# Mutating a minibinder against a STAS/SEC14 domain protein

The target is a STAS/SEC14 domain-containing protein from Cytophagales.

Target sequence: MLTVAANERYDLKCDLNKNRMFITIKGLWKSKEGYLEDLEDACRKMQSGFTIHVDLTSMKPCGDIGIVHEHAQNTLMRYGLANTAEVQEDRALLRLTMAKYSDKSGMKKRVFFSHAEAEQWLDSLAK

Starting binder sequence: GVRFFIEKGKNGIEFLVVELYDEDKKDYVPLRAYLATKEGIKKALKYVKELYKEMEENKDDEEIREYLEFFGPDIKETIKRLEELLKQ

Backbone model:
């Protein structure tokens, strides 16, 4: 597991054996200087067809979350993102409001309560 | 609407996927996925019931009220279908 960035707002880590990026968002999520640059650095360590495991359980949504999501998706897709597993807290209405944010065509995303299930799903696609 | 389906991974592991139709995108978007086990189906059922309850509790918000009016019948049907699935 290679750590690309770790700070009070996010963690970005890469597992080169699995070709998988691990993203953790911490606290109030808003436009964050440096995030998109760190994300691109992490993408450069990946091979096309990589997957991501996104931990949103500690994220607090805010008004500009959609813009950050769109820019991040553009970067990820440029480097060949194939599949996303998101882990979110078990709060049904919060998930409904988060479903509005755009995802890029051709990339399959699934949302889980459990990190273990998210990893099982991503592993099920590798074969 | 609100729906679910079962998808099978390349390694044979099955997942239950709950989706909601987004009129702006004219497509379904994922809400939550689970392992397609008895326990996972129970969790999906709990999730869908809680979604309906939270919509009703927050219907003072105009957007939530519109979701409840548009999706309410589909949510109730999905609950019924999940309960039937648990009986198999």
């Amino acid at each position: 597991m290679l750590t690309v960035a770790a700070n009070e707002r996010y963690d970005l880590k890469c597992d080169l054996n699995k070709n998988r990026m691990f993203i953790t968002i911490k606290g109030l999520w808003k436009s964050k200087e440096g995030y998109l640059e760190d994300l691109e650095d992490a993408c450069r360590k990946m091979q096309s067809g990589f997957t991501i495991h996104v931990d949103l359980t500690s994220m607090k949504p805010c008004g500009d979350i959609g813009i950050v999501h769109e820019h991040a998706q553009n970067t990820l897709m440029r480097y060949g993102l194939a599949n996303t597993a998101e882990v979110q807290e078990d709060r049904a209405l919060l998930r409904l409001t988060m479903a509005k944010y755009s995802d890029k065509s051709g990339m399959k995303k699934r949302v889980f309560f459990s990190h273990a299930e998210a990893e099982q799903w991503l592993d099920s696609l590798a074969k | 609407g609100v729906r679910f389906f079962i998808e099978k991974g390349k390694n044979g592991i099955e997942f239950l996927v709950v989706e909601l139709y987004d009129e702006d995108k004219k497509d379904y978007v994922p809400l939550r996925a689970y392992l397609a086990t008895k326990e996972g189906i129970k969790k999906a059922l709990k999730y869908v019931k809680e979604l309906y309850k939270e919509m009703e509790e927050n219907k003072d918000d105009e957007e939530i009220r519109e979701y409840l009016e548009f999706f309410g019948p589909d949510i109730k049907e999905t609950i019924k279908r999940l309960e039937e699935l648990l009986k198999q």

Every structure and binding effect described here is predicted by computation rather than measured.

## The strands and their neighboring loop

Step 1. Binder E19 only grazes target R110, while binder R32 forms a salt bridge with target D90, hydrogen-bonds to the E89 backbone and touches V111. How do E19D and R32N affect predicted binding?

Result: Positively, and both are kept. N32 hydrogen-bonds to target R95 and meets F113, and binder L31 and Y34 gain contacts there too. A shorter, neutral residue may fit better beside the positive R95, though the mutations are not tested separately.

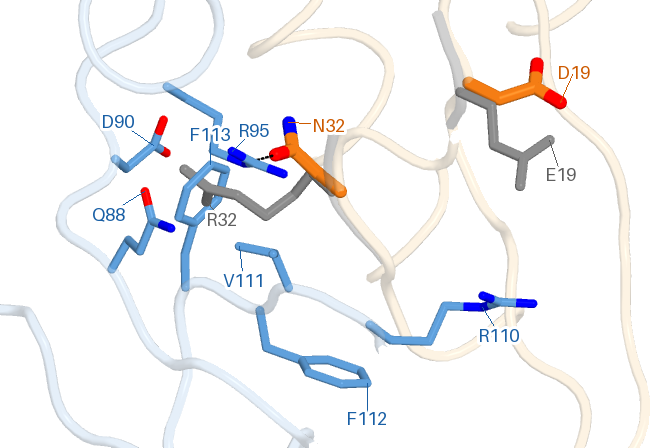
R32N and E19D near target D90, R95, R110 and F113, with old side chains gray, new ones orange and target residues blue. Here and below, any dashes link polar atoms that lie close in one sampled model; the text goes by what most predictions agree on, which may be fewer bonds.

Step 2. Binder K10 shares a backbone hydrogen bond with target S124 and touches K127; binder P30 and Y34 rest on target R110 and F113, respectively. Do K10D, P30T and Y34F strengthen binding?

Result: No, predicted binding gets much weaker. T30 adds hydrogen bonds to target R95 and R110, but binder N32 loses its bond to R95 and L31 stops packing there. That rearrangement may cost more than the new bonds return.

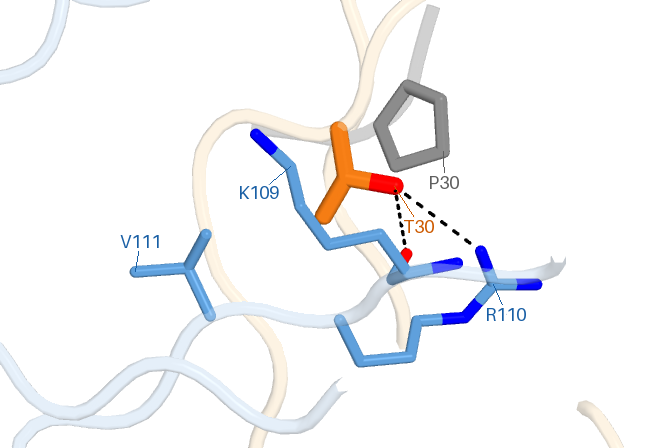
P30T beside target K109, R110 and V111.

Step 3. Binder E7 forms salt bridges with target K108 and R110, and binder F15 nestles among target F112, Q120, W121 and S124. True or false: E7K with F15W would cost some binding.

Result: True, the predicted loss is large, and no reliable bound arrangement emerges. Lysine probably repels the positive target residues, and tryptophan may be too bulky.

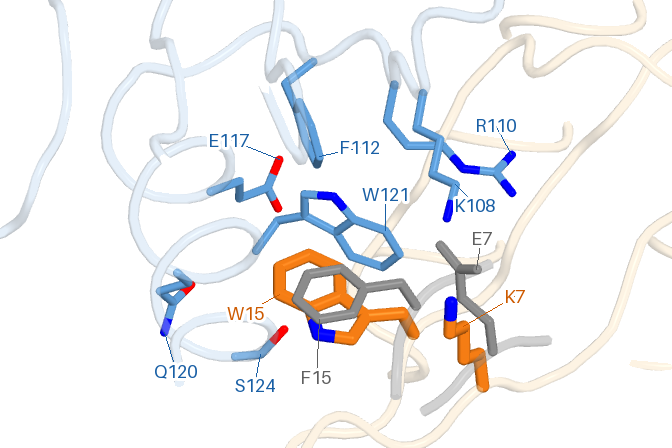
E7K and F15W near target K108, R110, F112 and W121.

## The first helix and the sheet

Step 4. Binder L20 touches target L96, and binder M55 brushes target L93. Binder Y47 lies against target A92, R95 and F113, hydrogen-bonding to the A92 backbone. How is binding affected by L20I, Y47F and M55L?

Result: It is predicted to improve, making this the best design so far. F47 gives up the hydrogen bond but keeps its neighbors, I20 stays on target L96, and L55 lightly reaches it too. This largely nonpolar patch may suit the new side chains as a group.

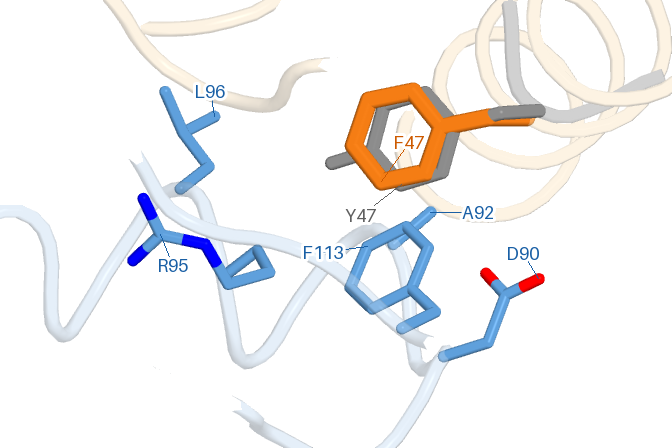
Y47F among target A92, R95 and F113.

Step 5. Binder F15 contacts target F112, Q120, W121 and S124, and binder E50 leans on target A92. Do F15Y and E50N strengthen binding?

Result: No, modelled binding falls sharply. Y15 keeps only target F112 and W121, N50 hardly reaches A92, and binder E7 loses its hydrogen bond to W121. The added hydroxyl may unseat the ring.

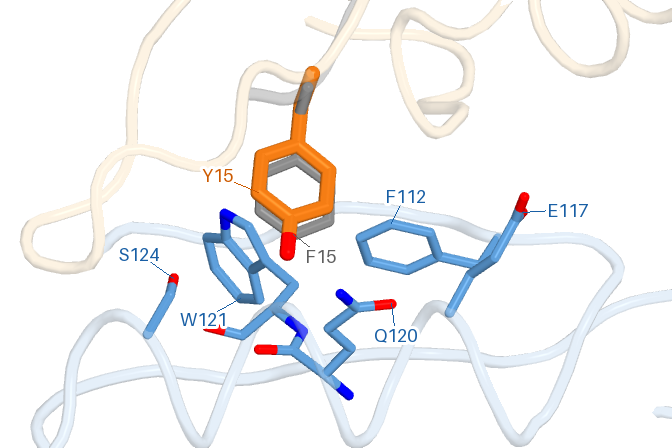
F15Y among target F112, Q120, W121 and S124.

Step 6. Binder N11 touches target S124, and binder V29 has no lasting partner. Binder F47 meets target A92, R95 and F113, while binder L55 skims target L93 and L96. True or false: N11D, V29I, F47Y and L55M would weaken binding.

Result: True, predicted binding drops, although I29 reaches target A99 and Y47 regains its bond to A92. The contacts do not explain the loss, but it fits a preference for F47 or L55, as in step 4.

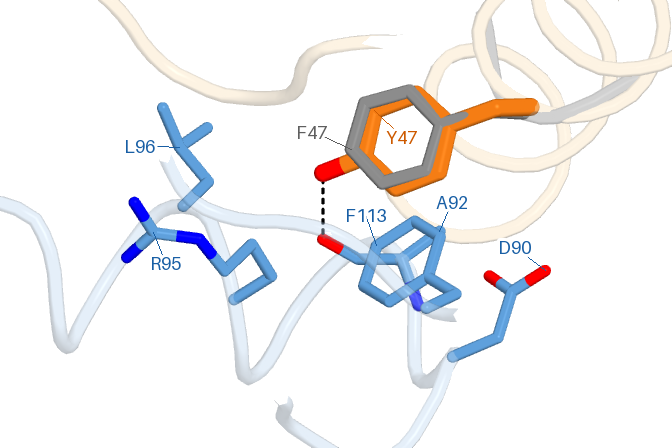
F47Y beside target A92, R95 and F113.

Step 7. Binder Y34 rests on target F113; binder D19, I75 and E83 make no consistent target contact. What do D19E, Y34F, I75L and E83K do to binding?

Result: They improve it in the prediction, and all are carried forward. F34 stays on target F113, E19 grazes R110, and L75 and K83 remain out of contact. Binder I20, K25 and N32 gain contacts with target A99, S102 and V111, respectively, suggesting a better overall fit. Y34F, also present in step 2, is acceptable in this company.

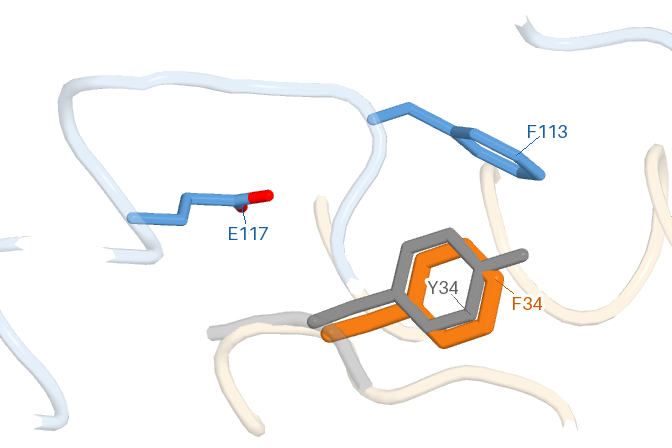
Y34F near target F113 and E117.

Step 8. Binder E19 just reaches target R110, and binder F47 spans target A92, R95 and F113. Do E19V and F47L tighten binding?

Result: No, computed binding is far weaker. L47 retains only a faint contact with target F113, V19 has no steady partner, and binder E7 loses its salt bridge to target K108. Leucine probably cannot cover the surface that an aromatic ring does.

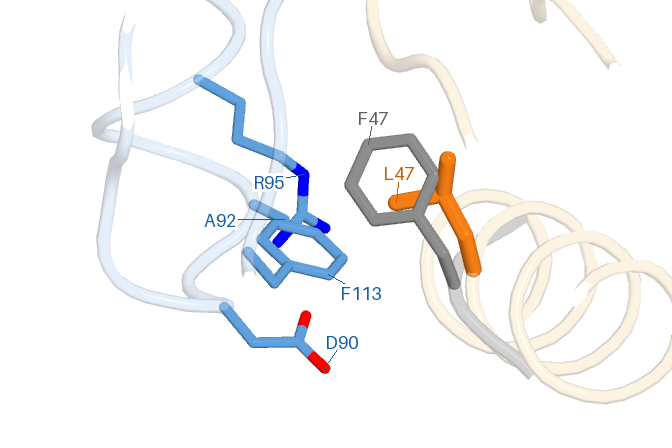
F47L near target A92, R95 and F113.

Step 9. Binder K25 touches target S102, and binder L31 lies against target R95, also hydrogen-bonding to it through the backbone. True or false: K25Y with L31E would cost binding.

Result: True, a great deal by prediction, and the binder cannot be placed with confidence. Glutamate might seem a natural partner for R95, but partly burying its charge may be costly. K25Y could also contribute.

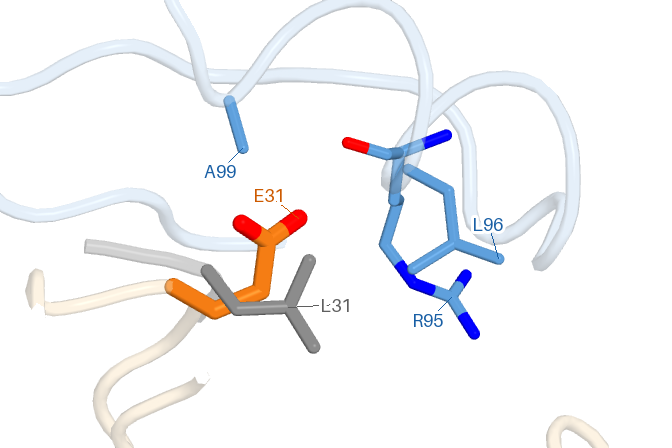
L31E beside target R95, L96 and A99.

## The third strand and the helical face

Step 10. Binder F15 meets target F112, Q120 and W121, and binder N32 meets target R95, V111 and F113. Binder L35 touches target E117 and Q120, and binder L51 covers target A92 and L96. How is binding affected by F15Y, N32Y, L35P and L51F?

Result: Very negatively, according to the prediction, which finds no dependable complex. Proline removes a backbone hydrogen-bond donor and may distort the strand, while the larger side chains may crowd the interface.

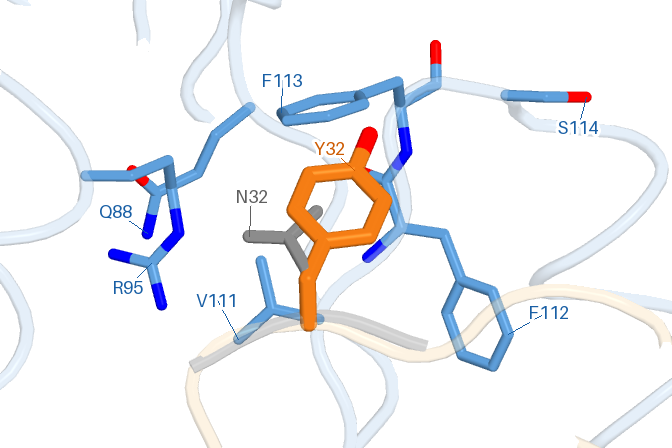
N32Y laid onto the earlier design's pose, near target R95, V111 and F113.

Step 11. Binder E54 touches target L93 and hydrogen-bonds to its backbone; binder Y67 sits against target L96. Do E54M and Y67K strengthen binding?

Result: No, binding is predicted to weaken. M54 touches target A92 and L93 without the hydrogen bond, K67 scarcely reaches L96, and binder I64 leaves L93. Poorer cover for these target leucines is a plausible cause.

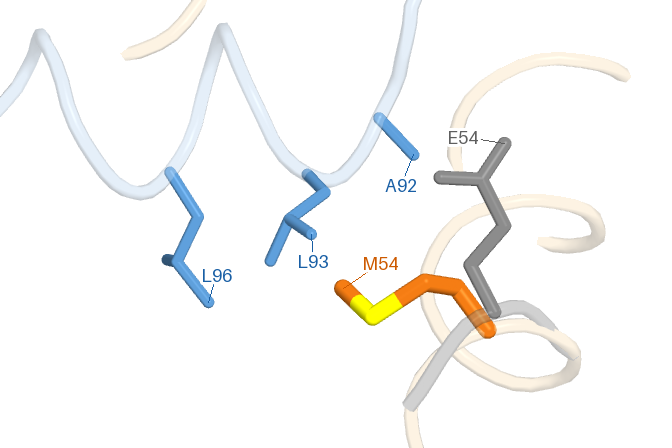
E54M near target A92, L93 and L96.

Step 12. Binder E7 engages target K108, R110 and W121. Binder L35 contacts target E117 and Q120, and binder L51 contacts target A92 and L96. True or false: E7K, L35Q and L51I would reduce binding.

Result: True, predicted binding drops steeply, leaving the pose uncertain. E7K, shared with step 3, again suggests charge repulsion, though polar glutamine or isoleucine's different branching could add to the loss.

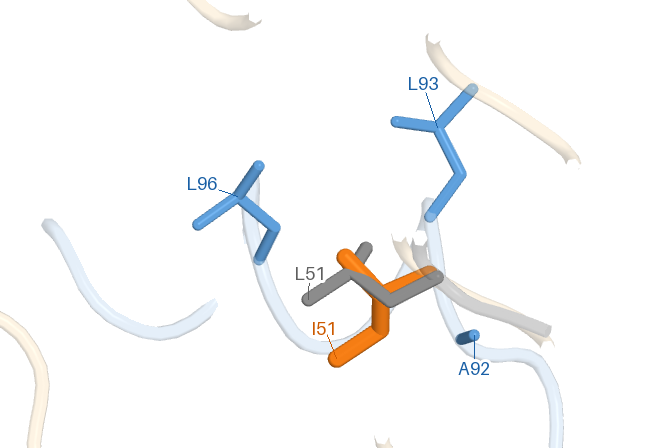
L51I laid onto the earlier design's pose, beside target A92, L93 and L96.

Step 13. Binder L35 adjoins target E117 and Q120, while binder L51 and E54 together cover target A92, L93 and L96. How do L35Y, L51W and E54V affect binding?

Result: Modelled binding becomes much worse, with no trustworthy pose to inspect. Tryptophan may overfill the space leucine occupies, and valine's side chain cannot hydrogen-bond to the target backbone.

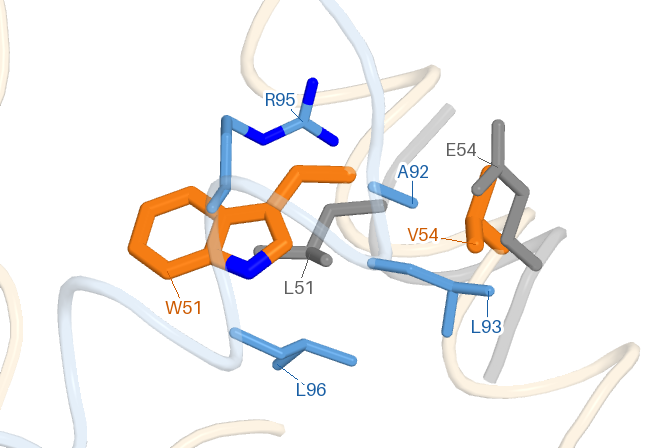
L51W and E54V near target A92, L93, R95 and L96.

## The first two strands and the flanking helices

Step 14. Binder E7 pairs with target K108 and R110 and hydrogen-bonds to W121. Binder K10 bonds to target S124 through the backbone, and binder E19 brushes target R110. Do E7Y, K10H and E19R strengthen binding?

Result: No, it is expected to be far weaker, and the binder's placement is unresolved. Removing both glutamates and adding arginine probably spoils the charge match around target R110.

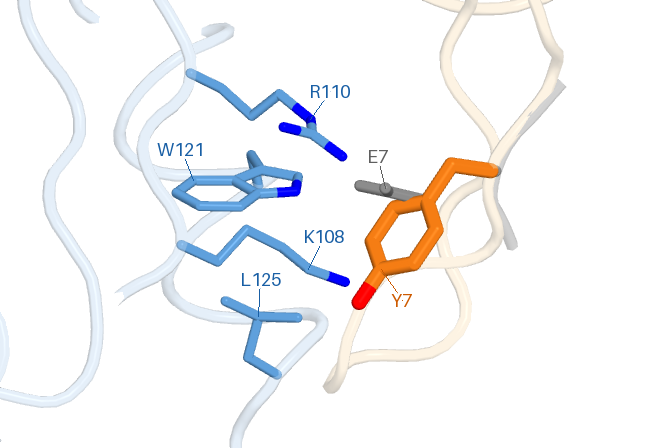
E7Y laid onto the earlier design's pose, near target K108, R110 and W121.

Step 15. Binder K10 bonds to the target S124 backbone, and binder I13 grazes target Q120. Binder L35 touches target E117 and Q120, and binder L55 touches target L96. True or false: K10Q, I13T, L35Y and L55V would cost binding.

Result: True, the computed loss is large, and no convincing pose remains. L35Y recurs from step 13 and may fit poorly, but it is never tested alone.

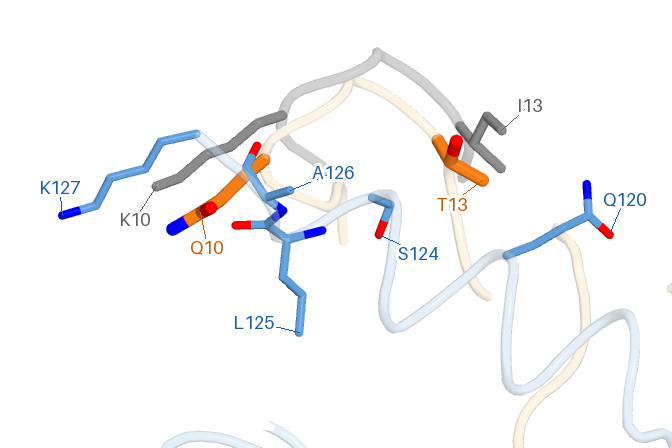
K10Q and I13T laid onto the earlier design's pose, near target Q120, S124 and K127.

Step 16. Binder F15 sits among target F112, Q120 and W121. Binder I64 touches target L93, which binder N58 only skims. How is binding affected by F15E, N58K and I64D?

Result: Negatively, by a wide predicted margin, with no well-defined complex. Carboxylates are costly to shield from water, so they probably suit neither the target's aromatic patch nor its L93.

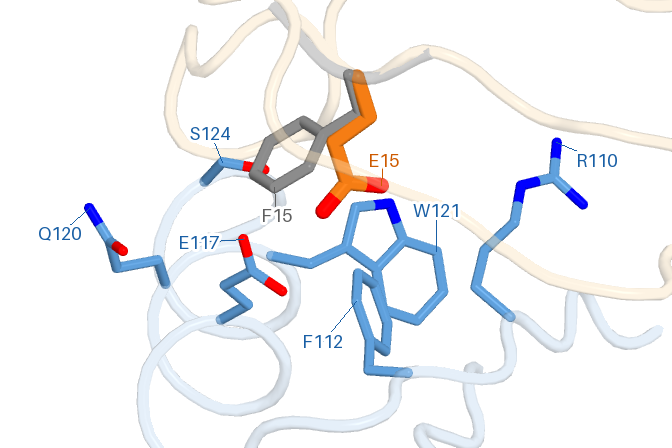
F15E laid onto the earlier design's pose, among target F112, Q120 and W121.

Step 17. Binder E7 forms salt bridges with target K108 and R110; binder V17 and F71 rest on target R110 and L96, respectively. Do E7R, V17I and F71L strengthen binding?

Result: No, predicted binding gets weaker. I17 adds contact with target W121 and L71 stays on L96, but R7, lying against W121, brings positive charge close to R110. That repulsion may outweigh a new salt bridge from binder E19 to R110.

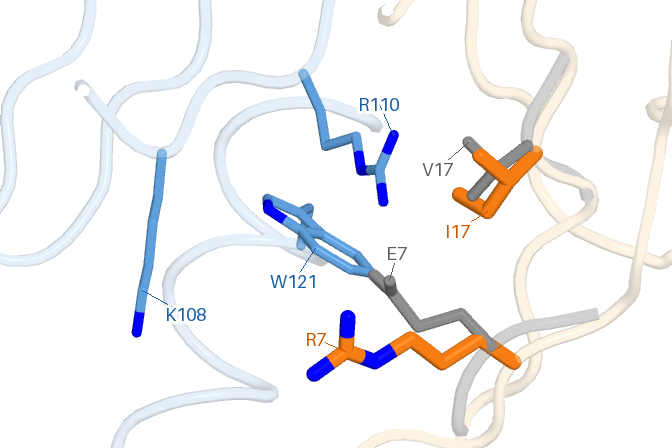
E7R and V17I near target K108, R110 and W121.

## The whole interface

The best design comes from step 7 and is predicted to bind far better than the start. It carries L20I, R32N, Y34F, Y47F, M55L, I75L and E83K, with position 19 back to glutamate.

Final binder sequence: GVRFFIEKGKNGIEFLVVEIYDEDKKDYVPLNAFLATKEGIKKALKFVKELYKELEENKDDEEIREYLEFFGPDLKETIKRLKELLKQ

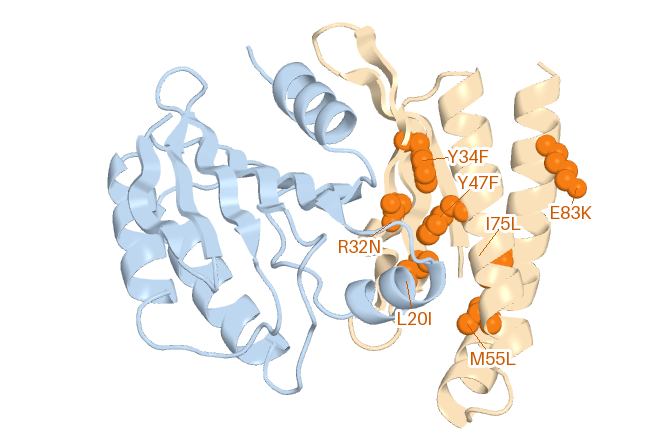
The final complex, with the target pale blue, the binder pale orange and side chains that differ from the start as orange spheres.

Because mutations come in groups, preferences at single positions are inferences. Along the binder's strands, the predictions favor an acidic residue at 7 facing target K108 and R110, and phenylalanine at 15 against target F112 and W121. They also favor a small polar residue at 32 beside target R95 and leucine at 35 by target E117 and Q120, with binder A33 pairing its backbone to target V111.

On the helical side, they favor phenylalanine at binder position 47 against target A92, R95 and F113. Binder I20, L51, L55, I64, Y67 and F71 supply nonpolar cover around target L93 and L96, and binder E54 hydrogen-bonds to the L93 backbone.

The predictions disfavor positive charge at binder position 7, larger rings at 15, aromatic bulk at 35 or 51, loss of the ring at 47, and charged replacements at 15, 31, 64 or 67. An extra hydrogen bond does not guarantee better predicted binding.